# Editing a nanobody against ribosomal protein uL29

The starting design is a nanobody that sits across a mostly helical face of uL29, a protein of the bacterial large ribosomal subunit.

Target: MKMIEIRERTDEELRTLESQLQEDLYRMRVQKATNQLENTATLKTLKRDLARVKTIQAAREKGVEESRKATR

Starting nanobody: QVQLVESGGGLVQAGGSLRLSCAASGFTSSKNLKAWYRQAPGKEREWVAAIAATIGITRYADSVKGRFTISRDNAKNTVYLQMNSLKPEDTAVYYCNVLAYDPSGDLTSYWGQGTQVTVSA

The predicted pose of the binder on its target:
């Protein structure tokens, strides 16, 4: 379950993952615009998973999602 | 097929240093989220450090800040943990973790088997 892998991460890990996904997405958009992107399906996947990370971050900020020891 | 192999663990005196390595193979990209975790006897596995391999942004648990440095070599698909000023409480099995997309397009967490680090007083 891919959502469970994101939900098990600490707040610090999610911020790191967010930074990674944002940069990957940016680089793939540049590659697509220059006809260098070989697999456009990956772009859609990155958008989806970045949205999932942000959803979990927002839920933790509002206290809607129960903590799994997100801070240590 | 995916494999993660940790190395560099051992026995060291307090105040000493070790450098851990994790060689990854079978991934389609080296530009993924890499992390180190550790588990001491009788405790839950805890996050130690992470690196966003594309951009090199690093984050650390408070207990290791200033002593440990995570780094990567994307060409070798390898992540490192330089551990300095080691303390007995750093004694644990250290695990490499990679969060990457599998061939089905699912974001998946991959773990190594771990390397023992023992810090004597």
């Amino acid at each position: 379950m891919k959502m469970i892998e994101i939900r098990e991460r600490t707040d610090e890990e999610l911020r790191t993952l967010e930074s990674q996904l944002q940069e990957d997405l940016y680089r793939m958009r540049v590659q697509k615009a220059t006809n260098q992107l070989e697999n456009t399906a990956t772009l859609k996947t990155l958008k989806r998973d970045l949205a999932r990370v942000k959803t979990i971050q927002a839920a933790r900020e509002k206290g809607v999602e129960e903590s799994r020891k997100a801070t240590r | 097929q995916v494999q993660l192999v940790e190395s560099g663990g051992g026995l060291v005196q307090a105040g000493g240093s070790l450098r851990l390595s994790c060689a990854a193979s079978g991934f389609t990209s080296s530009k993924n989220l890499k992390a180190w975790y550790r588990q001491a006897p009788g405790k839950e596995r805890e996050w130690v450090a992470a690196i966003a391999a594309t951009i090199g942004i690093t984050r650390y648990a408070d207990s290791v800040k200033g002593r440990f440095t995570i780094s990567r070599d994307n060409a070798k698909n390898t992540v490192y943990l330089q551990m300095n000023s080691l303390k007995p409480e750093d004694t644990a099995v250290y695990y490499c973790n990679v969060l990457a997309y599998d061939p089905s397009g699912d974001l998946t967490s991959y773990w190594g088997q771990g390397t023992q680090v023992t810090v004597s007083a």

Numbering runs sequentially along each chain, with no antibody scheme. The structures here are computed, and so is every change in binding; nothing has been measured.

The nanobody's CDR2 loop lies along one target helix: R59 forms a salt bridge with the target's E12, while A52 through I55 gather around its Q20. Framework residues Y37 and W47 meet the target's E13, and L33 in CDR1 and L99 in CDR3 rest on its L17. Y101, also in CDR3, reaches the target's D49 on a second helix. Each variant is made from the working design, the best one so far.

## R59→K + S109→R

Against the starting design, this variant's predicted binding is worse. R59 originally touches the target's E12, R15 and T16, and S109 in CDR3 hydrogen-bonds to the target's R9. The variant has no reliable pose, so its contacts are unknown. Lysine's fewer hydrogen-bonding options could matter, as could a new positive charge near R9.

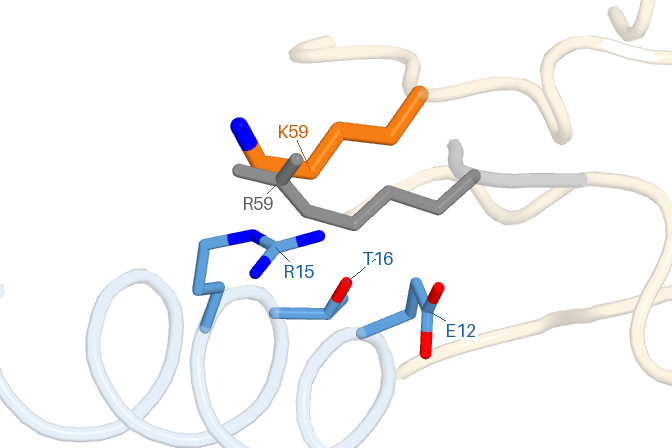
R59→K beside the target's E12, R15 and T16, with the old side chain gray, the new one orange and target residues blue. Throughout, dashed lines are the polar contacts of just the one model drawn; some don't hold up in repeat predictions, and the text doesn't count them.

## I55→Y

In predicted binding, I55→Y is a step backward. Isoleucine lies against the target's S19 and E23, whereas the tyrosine variant cannot be placed with confidence. A long aromatic side chain may be too bulky for this spot on the helix.

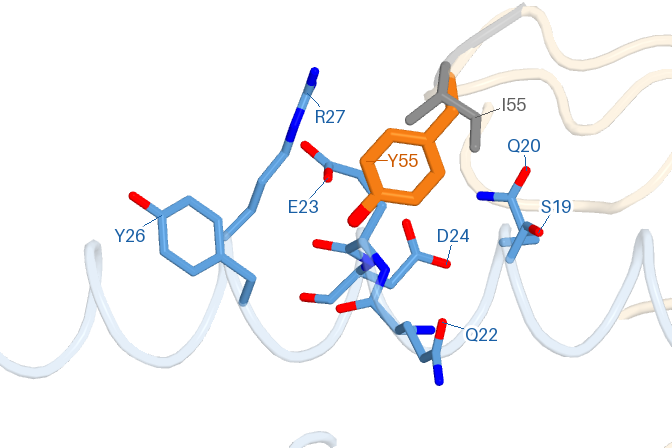
I55→Y laid onto the earlier design's pose, near the target's S19, Q20, E23, D24 and R27.

## T54→I + Y101→L

With T54→I + Y101→L, contact with the target should weaken. T54's side chain hydrogen-bonds to the target's Q20 and D24, and Y101 to its D49. Both replacements lack a hydroxyl, which could explain the result, but there is no trustworthy pose and either edit may be responsible.

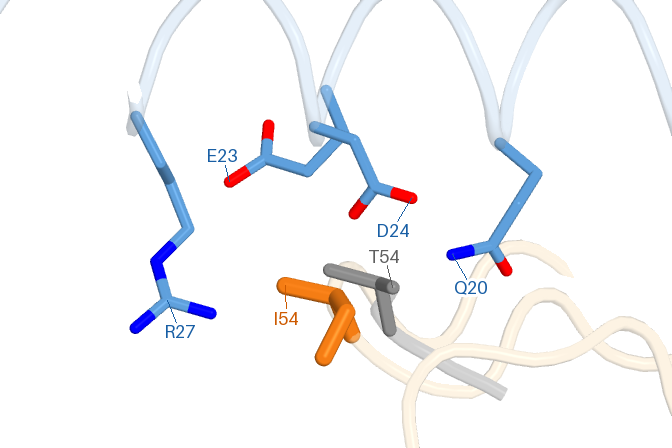
T54→I with the target's Q20, E23, D24 and R27.

## G105→D + D106→W

Given these two CDR3 edits, the variant is expected to roughly equal the working design. G105 only grazes the target and D106 has no steady partner. Afterward, D105 makes a backbone hydrogen bond with the target's R48, and W106 leans on its M1 and K2. Elsewhere, L33 loses the target's L17 and T54 its E23, so gains and losses may cancel. Neither edit is kept.

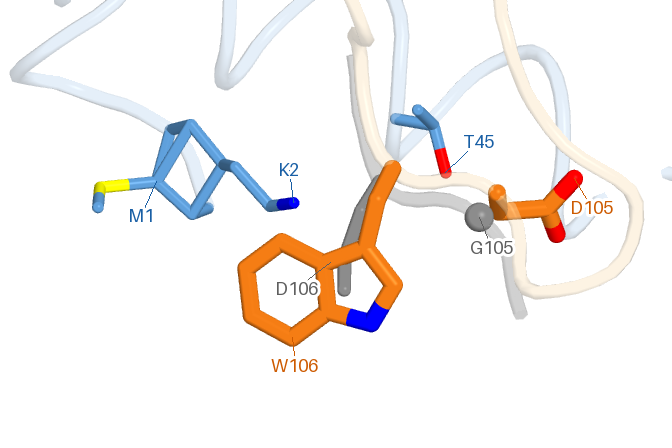
G105→D + D106→W with the target's M1, K2 and T45.

## N32→R

Under N32→R, the modelled interface becomes stronger. This CDR1 asparagine hardly reaches the target's Q20. Arginine extends along Q20 and L21 and forms a salt bridge with the target's D24. Its length and charge probably both help, bringing a positive group to an exposed acid.

Nearby, I55 gains packing and a backbone hydrogen bond with Q20, while T54 gives up its side-chain bond to that residue and Y37 loses its bond to the target's R9. R32 joins the working design.

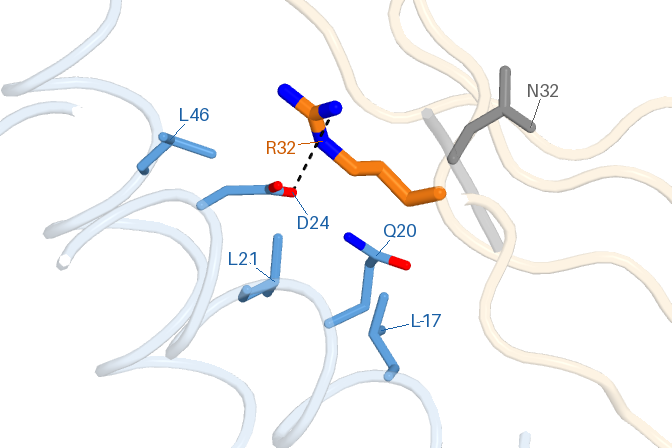
N32→R with the target's L17, Q20, L21, D24 and L46.

## A53→Q + I55→Q

Compared with the working design, this pair is predicted to bind less well. Position 53 keeps its backbone hydrogen bond to the target's Q20. I55 covers the target's S19, Q20 and E23, but Q55 touches only E23 and loses the backbone bond to Q20. That smaller footprint is a likely cause, though the edits are not tested separately.

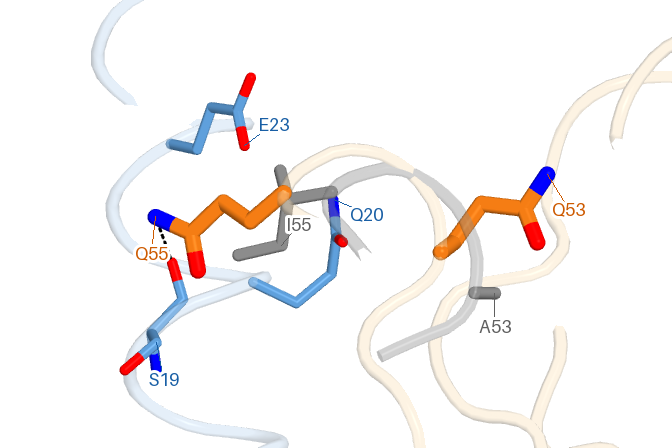
A53→Q + I55→Q with the target's S19, Q20 and E23.

## S29→G + T58→A

In modelled binding, S29→G + T58→A is an improvement. Neither position, in CDR1 and CDR2 respectively, touches the target steadily before or after, so the contacts offer no explanation. Both edits are carried forward alongside R32.

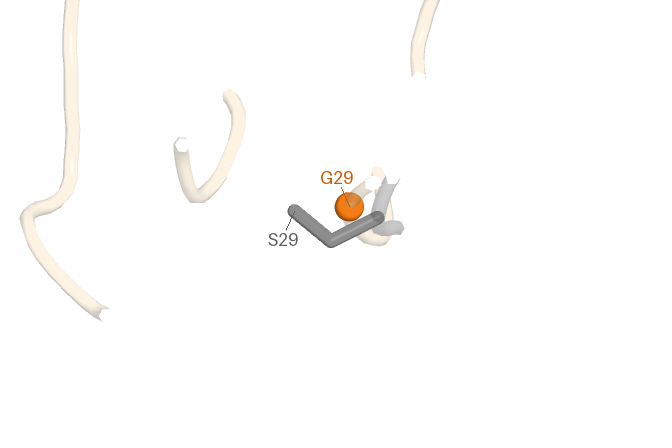
S29→G, with no target residue close enough to be drawn.

## A52→P + R59→H

Once these CDR2 edits are applied, binding should weaken. A52 rests on the target's Q20, and proline adds its T16. H59 retains R59's hydrogen bond to T16 and still touches the target's E12, but the salt bridge is gone, as suits a shorter, mostly neutral side chain. I55 also slips off the target's S19 and Q20. Either loss could account for the result.

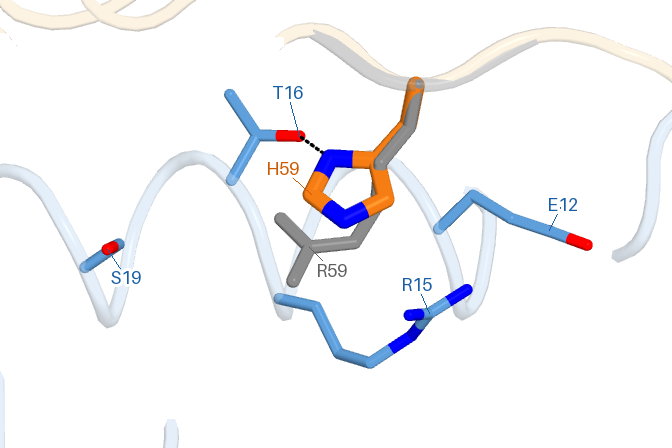
R59→H with the target's E12, R15, T16 and S19.

## D106→L

Given D106→L, the variant is expected to match the working design. Here the aspartate hydrogen-bonds to the backbone of the target's M1, and leucine trades that for packing on M1 and K2. As with tryptophan earlier, covering the target's N-terminus seems to earn little. D106 stays.

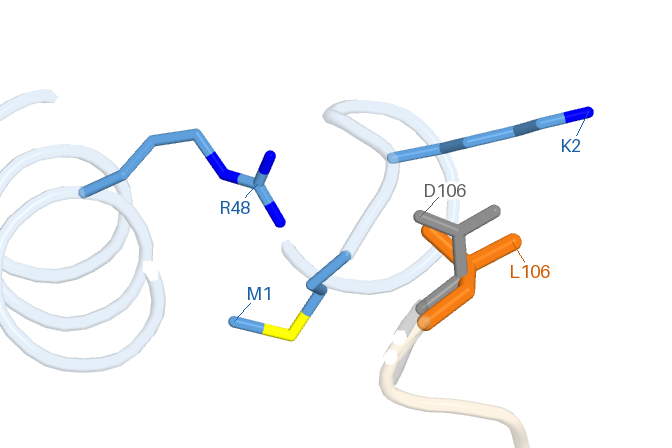
D106→L with the target's M1, K2 and R48.

## I55→G + L107→Q

Under this pair, the predicted interface becomes far weaker. Glycine removes the side chain that covers the target's S19, Q20 and E23, and glutamine makes a polar residue of the CDR3 leucine that touches its M1. Lost hydrophobic packing is a reasonable guess, but no dependable pose emerges to show it.

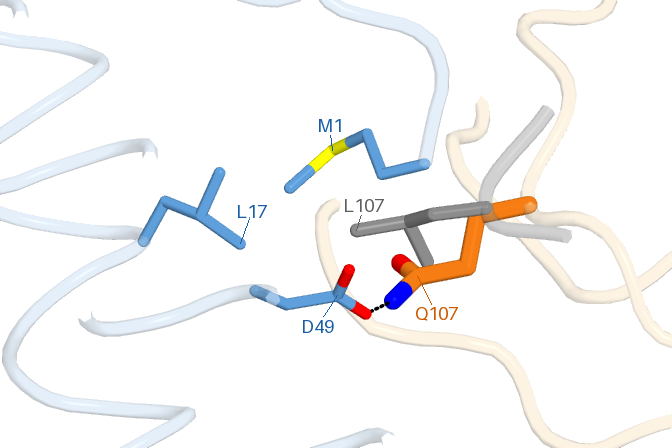
L107→Q with the target's M1, L17 and D49.

## I55→L

The I55→L variant's computed binding is about equivalent to the working design's. Leucine reproduces isoleucine's packing on the target's S19, Q20 and E23, along with the backbone bond to Q20. Set beside tyrosine, glutamine and glycine, this suggests that the position suits a medium-sized aliphatic side chain, however it branches. I55 is retained.

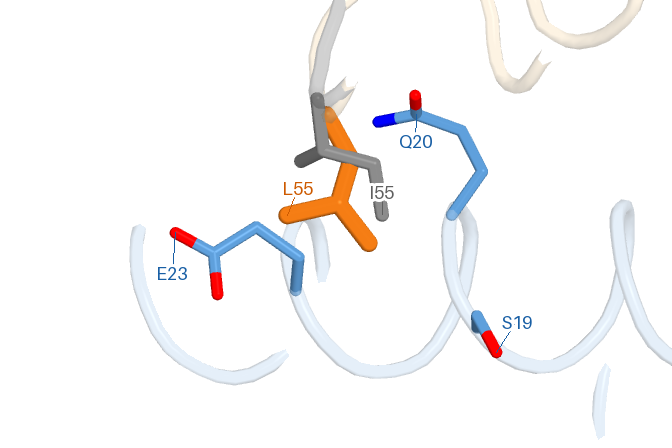
I55→L with the target's S19, Q20 and E23.

## R59→K + S109→R on the updated design

In predicted binding, this pair is a large step backward from the working design. This time there is a pose to inspect. K59 still touches the target's E12, but lacks arginine's salt bridge and its hydrogen bond to T16, so charge alone seems insufficient. R109 forms salt bridges with the target's E5 and E8, yet replaces serine's hydrogen bond to the target's R9 with a like charge close by. The new bridges apparently cannot pay for these losses.

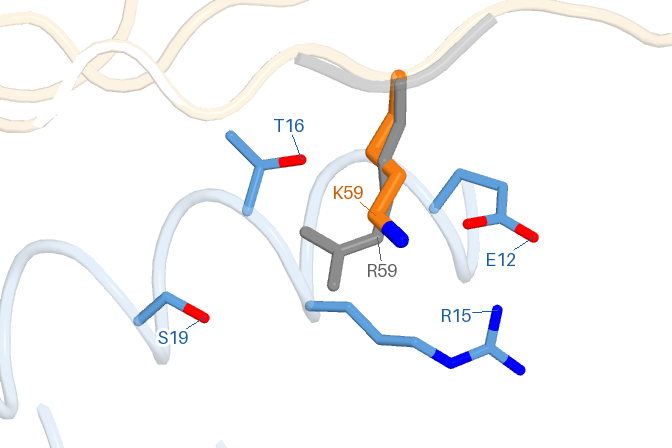
R59→K with the target's E12, R15, T16 and S19.

## A52→I + Y101→W

With A52→I + Y101→W, binding should weaken sharply. A52 sits against the target's Q20, while Y101 lies on its T45, L46 and D49 and hydrogen-bonds to the last. Both replacements are larger, and tryptophan lacks the hydroxyl. Crowding or a lost bond is plausible, but the variant's placement is too uncertain to tell.

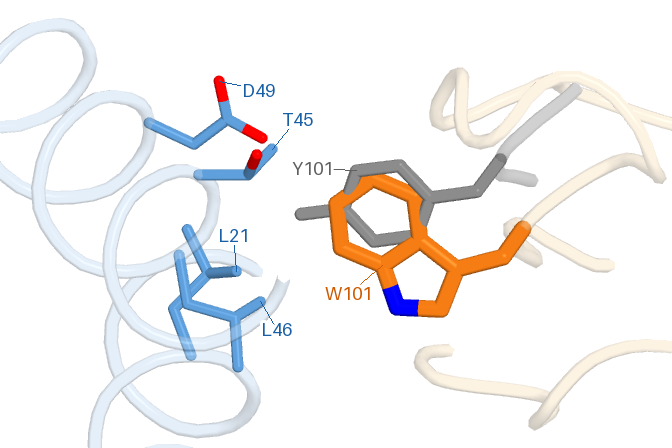
Y101→W with the target's L21, T45, L46 and D49.

## K34→L + T54→E

Given K34→L + T54→E, the variant is expected to surpass the working design. Position 34 in CDR1 has no steady target contact as either residue. E54 keeps threonine's backbone hydrogen bond to the target's Q20 and adds packing against it, while R32 loses touch with the target's L21. The added packing may help, but an indirect effect of L34 cannot be excluded. Both edits are kept.

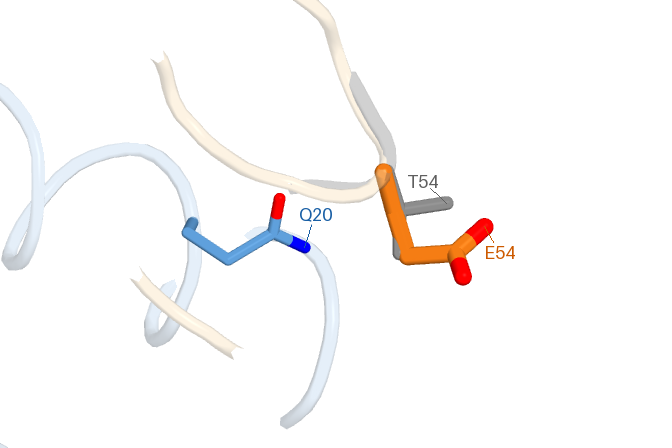
T54→E with the target's Q20.

## A52→K + E54→G

Under these CDR2 edits, the modelled interface becomes weaker. Where alanine touches only the target's Q20, K52 adds a hydrogen bond to its S19 and a salt bridge with its E23. G54 keeps the backbone bond to Q20 but has no side chain to pack there. I55 loses S19 and Q20, and makes its backbone bond with E23 instead. The looser hold around Q20 may outweigh the new salt bridge.

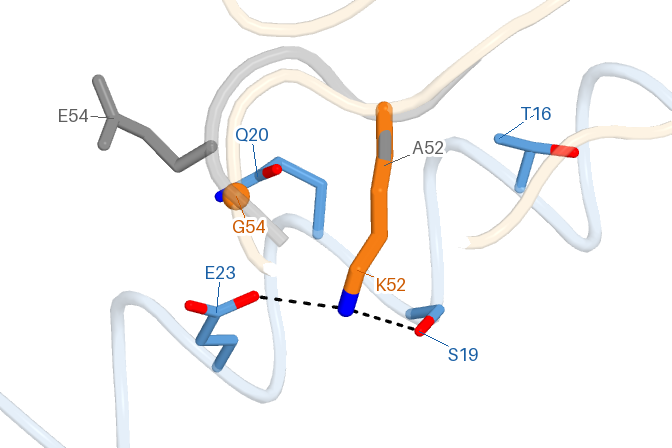
A52→K + E54→G with the target's T16, S19, Q20 and E23.

## L33→A + I57→F

Against the working design, this variant's predicted binding is much worse. L33 spans the target's E13, T16 and L17, whereas alanine just brushes L17. In CDR2, F57 settles on the target's S19, which isoleucine scarcely reaches, and R59 loses its hydrogen bond to T16. A gap left by the leucine is a likely cause, though F57 may contribute.

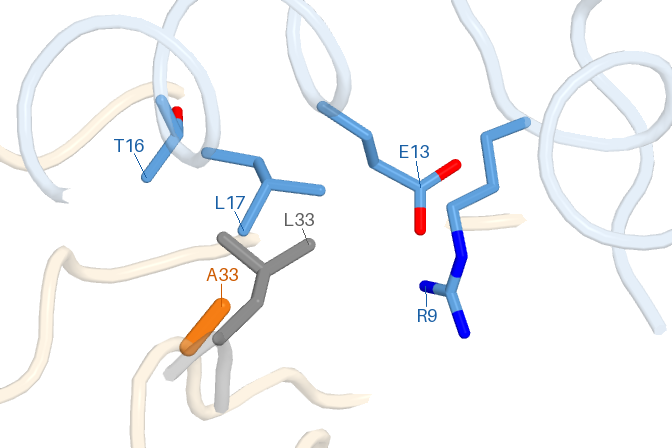
L33→A with the target's R9, E13, T16 and L17.

## The final design

The best design overall carries S29→G + N32→R + K34→L + T54→E + T58→A. It is predicted to bind far better than the start, with moderate confidence in the modelled interface.

Final nanobody: QVQLVESGGGLVQAGGSLRLSCAASGFTGSKRLLAWYRQAPGKEREWVAAIAAEIGIARYADSVKGRFTISRDNAKNTVYLQMNSLKPEDTAVYYCNVLAYDPSGDLTSYWGQGTQVTVSA

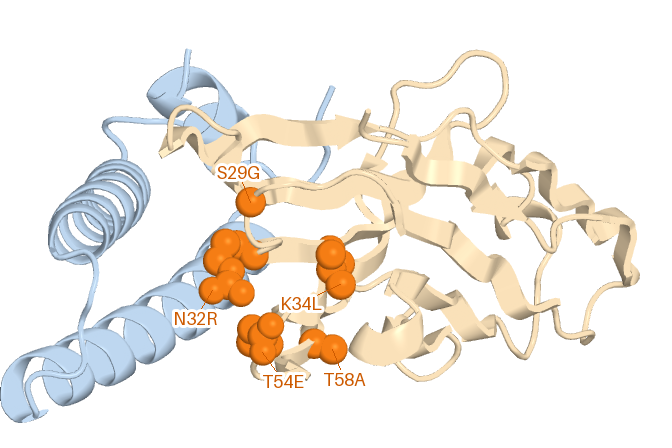
The final complex, with the target pale blue, the nanobody pale orange and side chains that differ from the start as orange spheres.

## What uL29 wants from a binder

The predictions favor a binder that follows the target helix from E12 to D24, with an arginine at each end: R59 for the target's E12 and R32 for its D24. R32 is the only edit that improves predicted binding when tested alone.

Between them, the predictions favor leucine at binder position 33, over the target's T16 and L17, and a CDR2 loop that hugs the target's Q20. That loop makes backbone hydrogen bonds from positions 53 to 55, and does best with alanine at 52, glutamate at 54 (tested with L34), and isoleucine or leucine at 55. The binder's Y101 and S109 supply hydroxyls for the target's D49 and R9. Y37, W47 and L99 complete the interface, though they are never varied.

The predictions argue against tyrosine at binder position 55. On evidence from paired edits only, they also discourage glycine or glutamine there, enlarging 52, shrinking 33, replacing R59 or Y101, and placing a positive charge beside the target's R9. Extra packing on the target's N-terminus brings no predicted gain, and new salt bridges seem to be a poor trade when they cost contacts along the main helix.